# Designing a minibinder for guanine deaminase

The target is guanine deaminase from Streptococcus: MDNEYMQKAIEEAYEGIKKGDGGPFGAVVVKDGKIIASGHNMVLAHHDPTAHGEVTAIRAACQMLSTYDLSGTSLFTTGEPCPMCLAACLWANIDKVYYGCTIADNAMIGFRDQRFDELMGGRKNLPEDYLVQLGHDDCLKLFKDYQNMQHNLY

The starting binder is: RPLTDAERETVMDLANEILVELPGDFQREALRVQLQAVRAVRAHGQPEARFGAVRERIRELKREQRAAQ

This is the structural model for those sequences.
């Protein structure tokens, strides 16, 4: 079940990079064993620096359910959320976040999440099991495929 | 008006079906139609008819998706 959700997030990310919408970041929101929303990075497509996969998925869930409160849900995302997306998850009351690639992996493909996390003092007060790694190898393959696409398409 | 609990459950079930079973542009079209139905139910009621129309659109899109394979 949890692996199935990460696979859907990965599929979402592949669709986004194939279309040139943004980086290799896909996310799904799950409640009671059901995928109720998905999204991918739309930063380039929407000219919106906040349109990360997590934010996009959270907005879709909230609009569809007509609420700001996603209590009882989990979020699965291909890359560890940056400080902005982590705060968005907290504002939405998401119960738990599963991520594949780390902030270091994000940095290796050119994303600035690590720098922002350091500037904000890190995550030392976050409950230990709020962010859980899942499916790293599959998400790393996604990141490598993105890197090869960008390099080969220049 | 807010959605009732039963309406929210229906919306979650439909969203799950769309997101699991439809790909790409088919998924986006189905979600678009569903969001319009949610907004219409909130404004004007008639959830059985409006969500029924969403189910029919999902069935139509699944047939189109299979034909495109």
């Amino acid at each position: 079940m949890d692996n199935e959700y990460m696979q859907k997030a990965i599929e979402e990310a592949y669709e986004g990079i194939k279309k040139g919408d943004g980086g290799p970041f896909g996310a799904v929101v799950v409640k009671d064993g059901k995928i109720i929303a998905s999204g991918h990075n739309m930063v380039l497509a929407h000219h919106d620096p906040t349109a990360h996969g997590e934010v996009t998925a959270i907005r879709a869930a909230c609009q569809m359910l007509s609420t700001y409160d996603l209590s009882g849900t989990s979020l699965f995302t291909t890359g560890e959320p940056c400080p902005m997306c982590l705060a968005a998850c907290l504002w939405a009351n998401i119960d738990k976040v599963y991520y594949g690639c780390t902030i270091a992996d994000n940095a290796m493909i050119g994303f600035r999440d690590q720098r922002f996390d350091e500037l904000m003092g890190g995550r030392k007060n976050l409950p230990e099991d709020y962010l859980v790694q899942l499916g790293h190898d599959d998400c790393l393959k996604l990141f490598k495929d993105y890197q090869n696409m960008q390099h080969n398409l220049y | 008006r807010p959605l009732t609990d039963a309406e929210r459950e229906t919306v979650m079930d439909l969203a799950n079906e769309i997101l699991v079973e439809l790909p790409g542009d088919f998924q986006r079209e189905a979600l678009r139609v569903q969001l319009q139905a949610v907004r219409a139910v909130r404004a004007h009621g008639q959830p059985e008819a409006r969500f029924g129309a969403v189910r029919e659109r999902i069935r139509e899109l699944k047939r189109e998706q299979r034909a495109a394979q």

All structures and outcomes here are computed predictions, and none comes from a laboratory measurement.

1. What does Leu22Glu/Gln34Ile do to the starting binder? Predicted affinity decreases sharply. Leu22 lies in a loop with no lasting hold on the target, while Gln34, on helix 2, rests against the target's Met64. The mutant cannot be placed reliably on the target, so there are no new contacts to show which swap is responsible. The starting design remains the incumbent, the best so far.

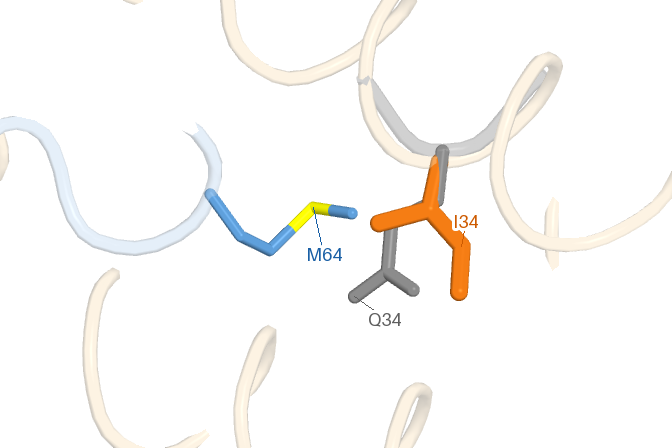
Gln34Ile is overlaid on the earlier pose beside target Met64, with the old side chain gray, the new one orange and the target blue. Dashes in these pictures mark polar contacts in a single prediction; the description keeps to bonds found in a majority of the models.

2. How does the aromatic pair Met12Trp/Gln34Tyr fare? It brings a large decrease in predicted affinity and is dropped. Met12, on helix 1, nestles among the target's Lys31, Ile36 and Leu65, and Gln34 meets target Met64. Rigid rings may fit poorly where these flexible chains sit, but the mutant has no trustworthy binding geometry in which to check that idea.

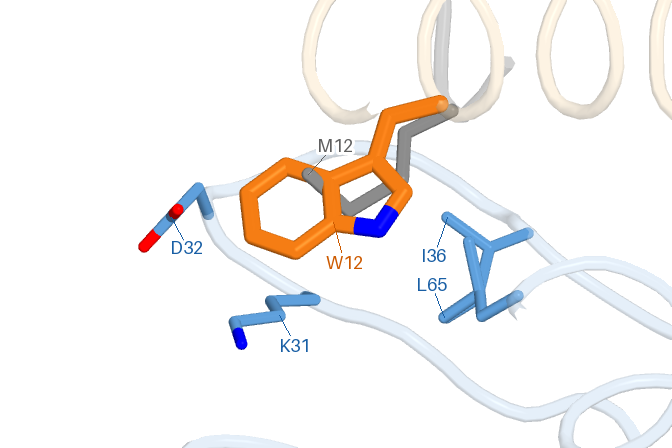
Met12Trp is superimposed on the earlier pose, with target Lys31, Asp32, Ile36 and Leu65.

3. What happens when Val11Phe/Ala15Val enlarges two side chains on helix 1? Predicted affinity decreases steeply, and the incumbent stays. Val11 normally touches the target's Met64 and Leu65, and Ala15 lies against its Ile36. Extra bulk could hold the helix away from this hydrophobic patch, although that is only an inference, since the mutant's placement is uncertain.

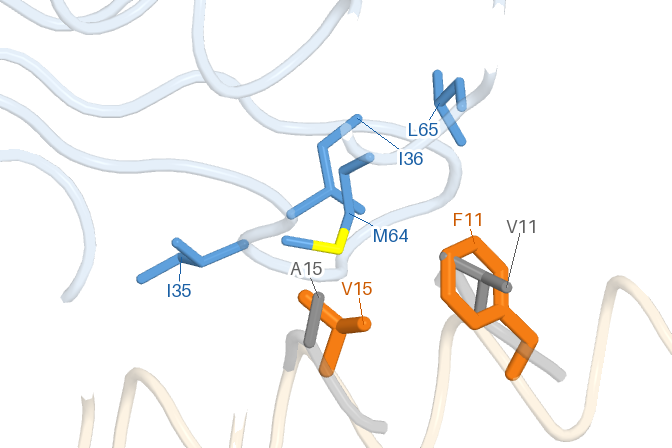
Ala15Val and Val11Phe appear with target Ile35, Ile36, Met64 and Leu65.

4. What follows from Glu7Asp/Arg50Phe? Predicted affinity increases, and this mutant becomes the incumbent. The first swap shortens an acidic side chain on helix 1, and the second replaces a positive charge on helix 3 with an aromatic ring. Neither position is in steady contact with the target before or after, so the contacts do not explain the gain.

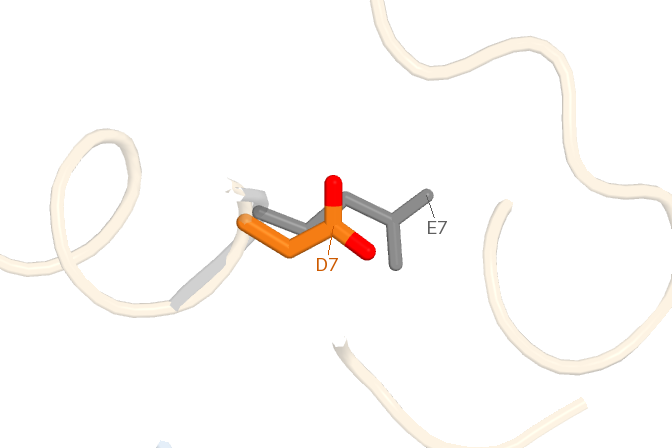
Glu7Asp is shown with no target residue near enough to draw.

5. How does the new incumbent respond to Gln34Ile/Arg42Tyr? Its predicted affinity decreases greatly, so neither swap is kept. These helix 2 positions originally lean on the target's Met64 and Ser66, respectively, and no convincing complex emerges once they change. Isoleucine branches close to the backbone and may sit awkwardly here, but both mutants containing it also carry another swap.

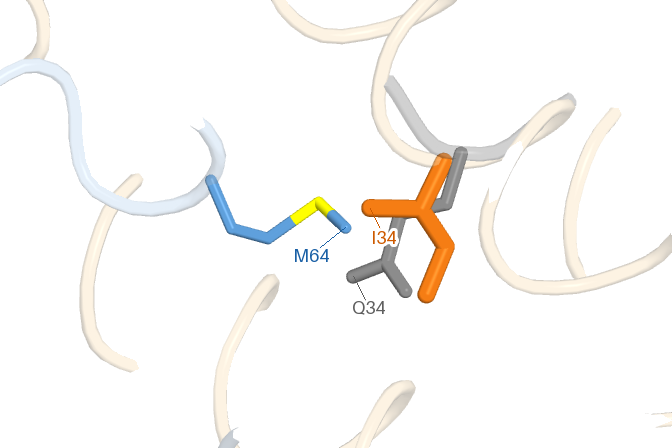
Gln34Ile is laid over the earlier pose next to target Met64.

6. What is the effect of Leu19His/Gln34Leu? Predicted affinity increases, and both swaps are carried forward. On helix 1, His19 retains leucine's backbone hydrogen bond to target Lys8 and its contacts with target Ile35 and Ala37. It gives up the target's Ile36, but now presses against Lys8 and hydrogen bonds to Ser38. The binder's Leu34 still meets target Met64, while its Leu3 and Val11 lose touch with target Leu65. The new hydrogen bond, a more hydrophobic partner for methionine, or both could account for the gain.

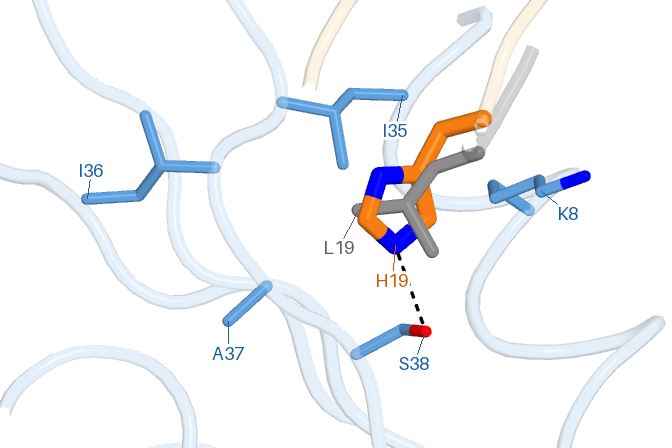
Leu19His is seen among target Lys8, Ile35, Ile36, Ala37 and Ser38.

7. Where does Ala15Ser/Gln27Arg lead? It increases predicted affinity and takes over as the incumbent. Ser15 stays against target Ile36 and adds hydrogen bonds to the backbone of target Ile35 and Ile36. On helix 2, Gln27 only grazes the target, whereas Arg27 forms salt bridges with the target's Glu11, Glu12 and Glu15. A long, positive side chain plausibly suits this acidic patch. The gain comes even though His19 no longer packs against target Lys8.

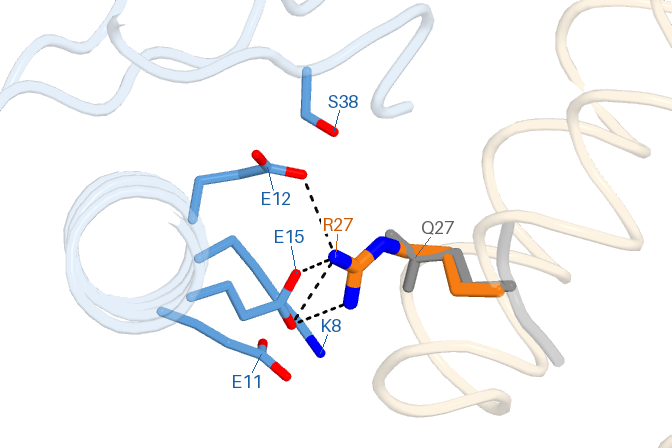
Gln27Arg is drawn with target Lys8, Glu11, Glu12, Glu15 and Ser38.

8. What comes of Leu3Tyr/His19Thr? A large decrease in predicted affinity leaves the incumbent in place. Tyr3, in the opening loop, touches target Ser66 just as leucine does. Thr19 keeps its links to the target's Lys8 and Ile35 but loses Ala37 and Ser38, perhaps because it is too short. Elsewhere, a new backbone hydrogen bond from Val20 to target Lys8 and a salt bridge from Asp25 to target Lys19 apparently fail to compensate.

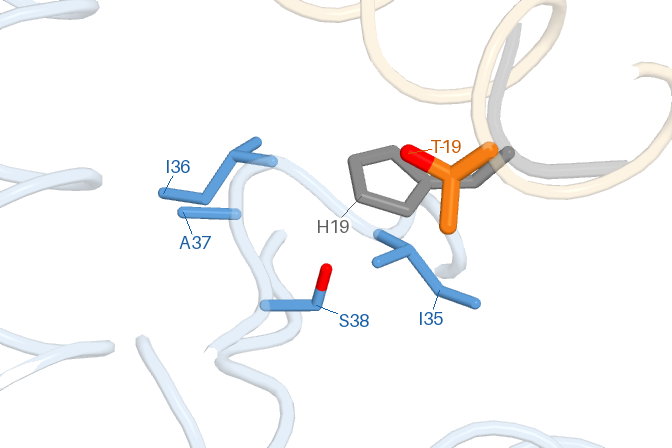
His19Thr is pictured beside target Ile35, Ile36, Ala37 and Ser38.

9. What if Ser15Ala/Phe50Arg restores two starting residues? Predicted affinity is essentially unchanged, and the incumbent keeps Ser15 and Phe50. Ala15 still touches target Ile36 without serine's hydrogen bonds, position 50 remains off the interface, and binder Leu31 loses contact with target Met64. Unless the two reversals offset each other, neither matters much, which points to Arg27 as the likelier source of the gain in mutant 7.

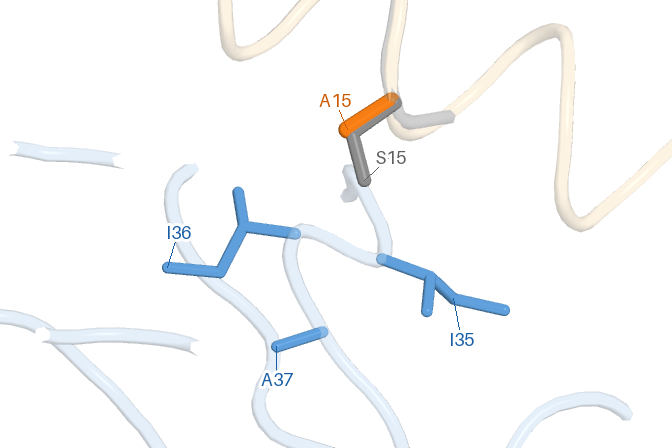
Ser15Ala is displayed with target Ile35, Ile36 and Ala37.

10. How does Met12Glu/Arg27Gln compare with the incumbent? Predicted affinity decreases by a wide margin, and the mutant is discarded. Gln27 merely brushes the target's Glu12 and Ser38, forfeiting arginine's salt bridges. Glu12 on the binder keeps methionine's contacts with target Lys31 and Ile36, reaches target Leu65 and pairs its charge with Lys31, but binder Glu9 loses its bridge to target Lys34. Both the lost bridges and a charge placed among hydrophobic groups could be costly.

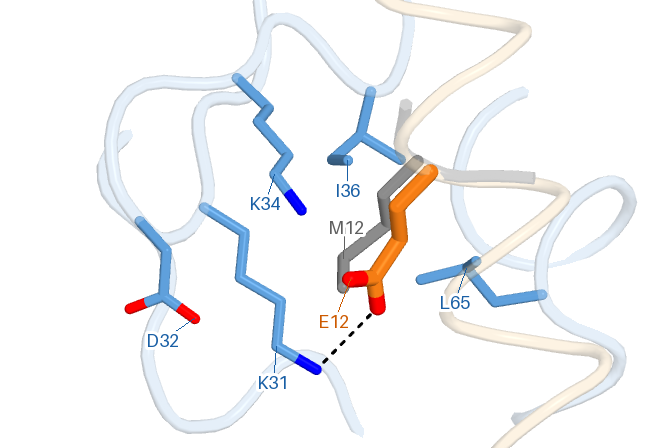
Met12Glu is shown amid target Lys31, Asp32, Lys34, Ile36 and Leu65.

11. What does Val11Ile/Arg28Pro bring? Predicted affinity decreases heavily, so the incumbent stands. Before the swaps, Val11 contacts target Met64, and Arg28, on helix 2, forms a salt bridge with target Glu15 while lying near the target's positive Lys19. Proline cannot make that bridge and tends to disrupt helices. It is a reasonable suspect, but the mutant has no dependable pose, and the larger Ile11 may contribute.

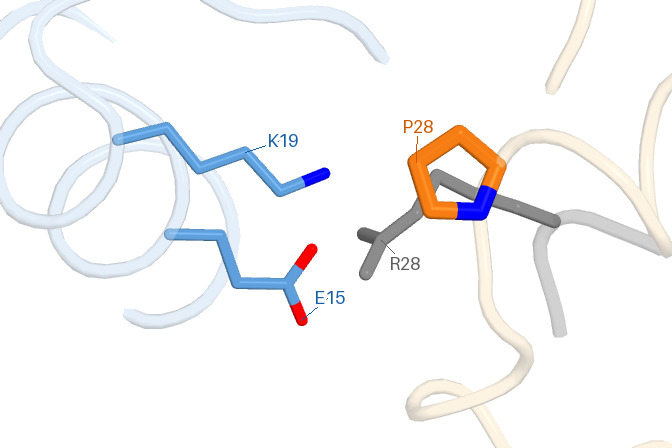
Arg28Pro is mapped onto the earlier pose near target Glu15 and Lys19.

12. How does the binder take His19Gly/Gly24Tyr? The result is a large decrease in predicted affinity, and both swaps are set aside. Glycine removes the ring that meets the target's Ile35, Ala37 and Ser38, and may also loosen helix 1. Tyrosine adds bulk at a loop position that only skims target Glu15. The modelled complex is too uncertain to separate these effects.

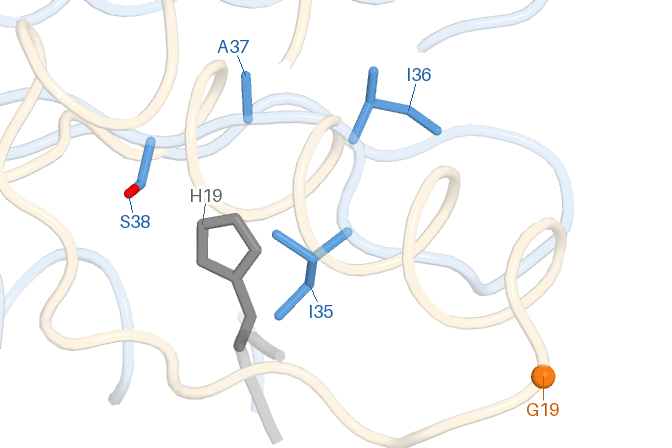
His19Gly is overlaid on the earlier pose with target Ile35, Ile36, Ala37 and Ser38.

13. What changes with Asn16Tyr/Arg28Gly? Predicted affinity decreases strongly, and the incumbent is retained. On helix 1, Tyr16 preserves the backbone-to-backbone hydrogen bond with target Ile35 but loses the bond that asparagine's side chain makes to that residue. It lies against the target's Lys34 and Ile35 and hydrogen bonds to its Glu4. Gly28 gives up the salt bridge to target Glu15. The losses seem to outweigh the additions, which include Met12 touching target Lys34 and Asp25 pairing with target Lys19.

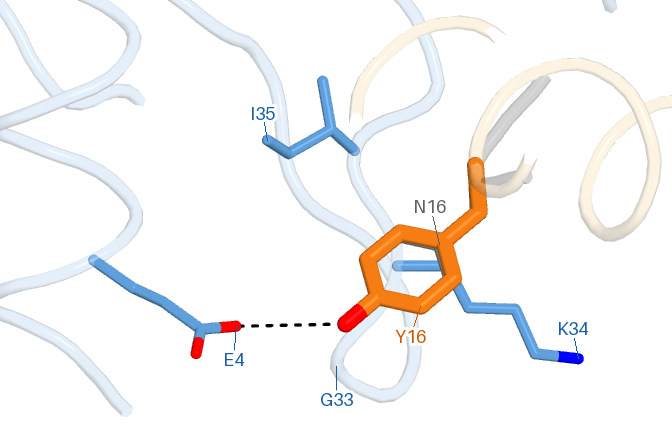
Asn16Tyr appears alongside target Glu4, Gly33, Lys34 and Ile35.

14. Which way does Asn16His/His19Tyr move the prediction? Predicted affinity decreases, plainly but less severely than in the previous mutant, and the pair is not adopted. His16 reproduces asparagine's contacts. Tyr19 keeps histidine's and adds packing against target Ser38 and a hydrogen bond to its backbone. However, Arg27 loses its bridge to target Glu12 and comes near the target's positive Lys8, while Leu31 parts from target Met64. The larger rings may gain contacts locally at the expense of helix 2.

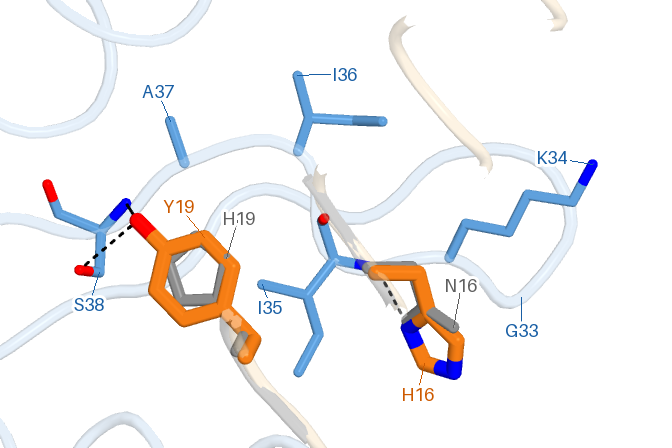
His19Tyr and Asn16His are drawn along the target stretch from Gly33 to Ser38.

15. What results from Leu3Phe/Leu34Tyr? There is a steep decrease in predicted affinity, and the incumbent holds. Phe3 still touches target Ser66, and Tyr34 still touches target Met64. Asp25 even gains a salt bridge to target Lys19, and Glu9 is no longer close to the target's negative Asp32. These contacts do not explain the loss, though both mutants with Tyr34 fare badly.

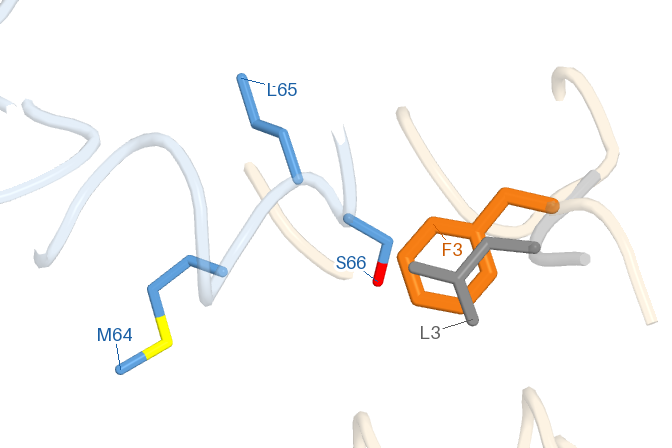
Leu3Phe is seen with target Met64, Leu65 and Ser66.

16. What happens when Arg39Gln/Ala43Arg moves a positive charge along helix 2? Predicted affinity stays about level, so the incumbent is not replaced. Arg39 has only a glancing contact with target Gln63, and Gln39 has no persistent one. Position 43 makes no steady contact with either side chain, consistent with both sites being peripheral.

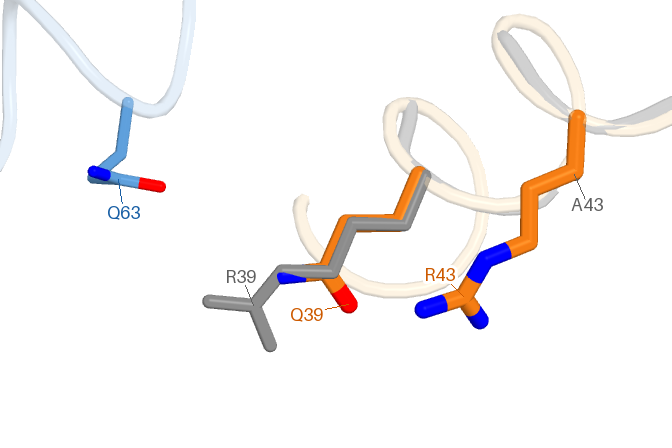
Arg39Gln and Ala43Arg are shown with target Gln63.

The best design overall is mutant 7, which carries Glu7Asp/Ala15Ser/Leu19His/Gln27Arg/Gln34Leu/Arg50Phe. Its predicted affinity is far higher than that of the starting binder, and its interface is modelled with confidence.

Its sequence is: RPLTDADRETVMDLSNEIHVELPGDFRREALRVLLQAVRAVRAHGQPEAFFGAVRERIRELKREQRAAQ

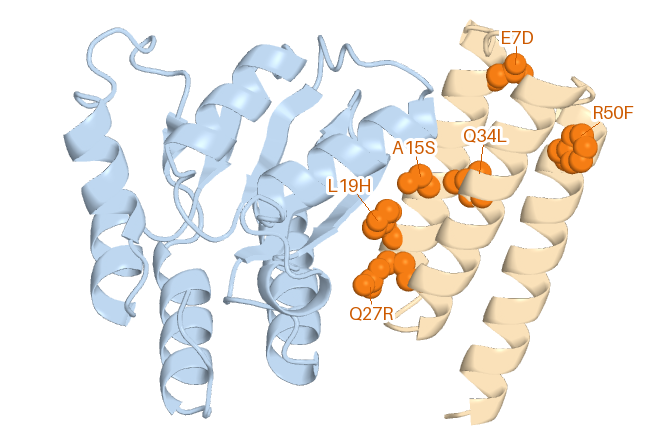
The whole final complex has the target in pale blue, the binder in pale orange and the side chains that differ from the start as orange spheres.

Against this target, the predictions favor a binder whose first helix lies closely along the target strand from Lys34 to Ser38. On the binder, that means a small residue at 15, either serine or alanine, Asn16 to hydrogen bond with the strand's backbone, and His19 to combine packing with a bond to target Ser38. The binder's acidic Glu9 and Asp13 pair with target Lys34, and its Arg8 bonds to the backbone of target Leu65 and Ser66, though these three positions are untested.

The predictions also favor positive charge facing the target's Glu11, Glu12 and Glu15, supplied by Arg27 with help from Arg28. The target's hydrophobic Ile36 and Met64 appear best served by nonpolar, nonaromatic side chains: the binder's Val11, Met12, Leu31, Leu34 and Leu35.

They disfavor mutants that remove either of those arginines, enlarge 11, 15 or 16, put a ring or a negative charge at 12, replace His19 with glycine, threonine or tyrosine, use isoleucine or tyrosine at 34, or put an aromatic residue at 3. Because every swap comes with a partner, these warnings apply most firmly to the pairs tried.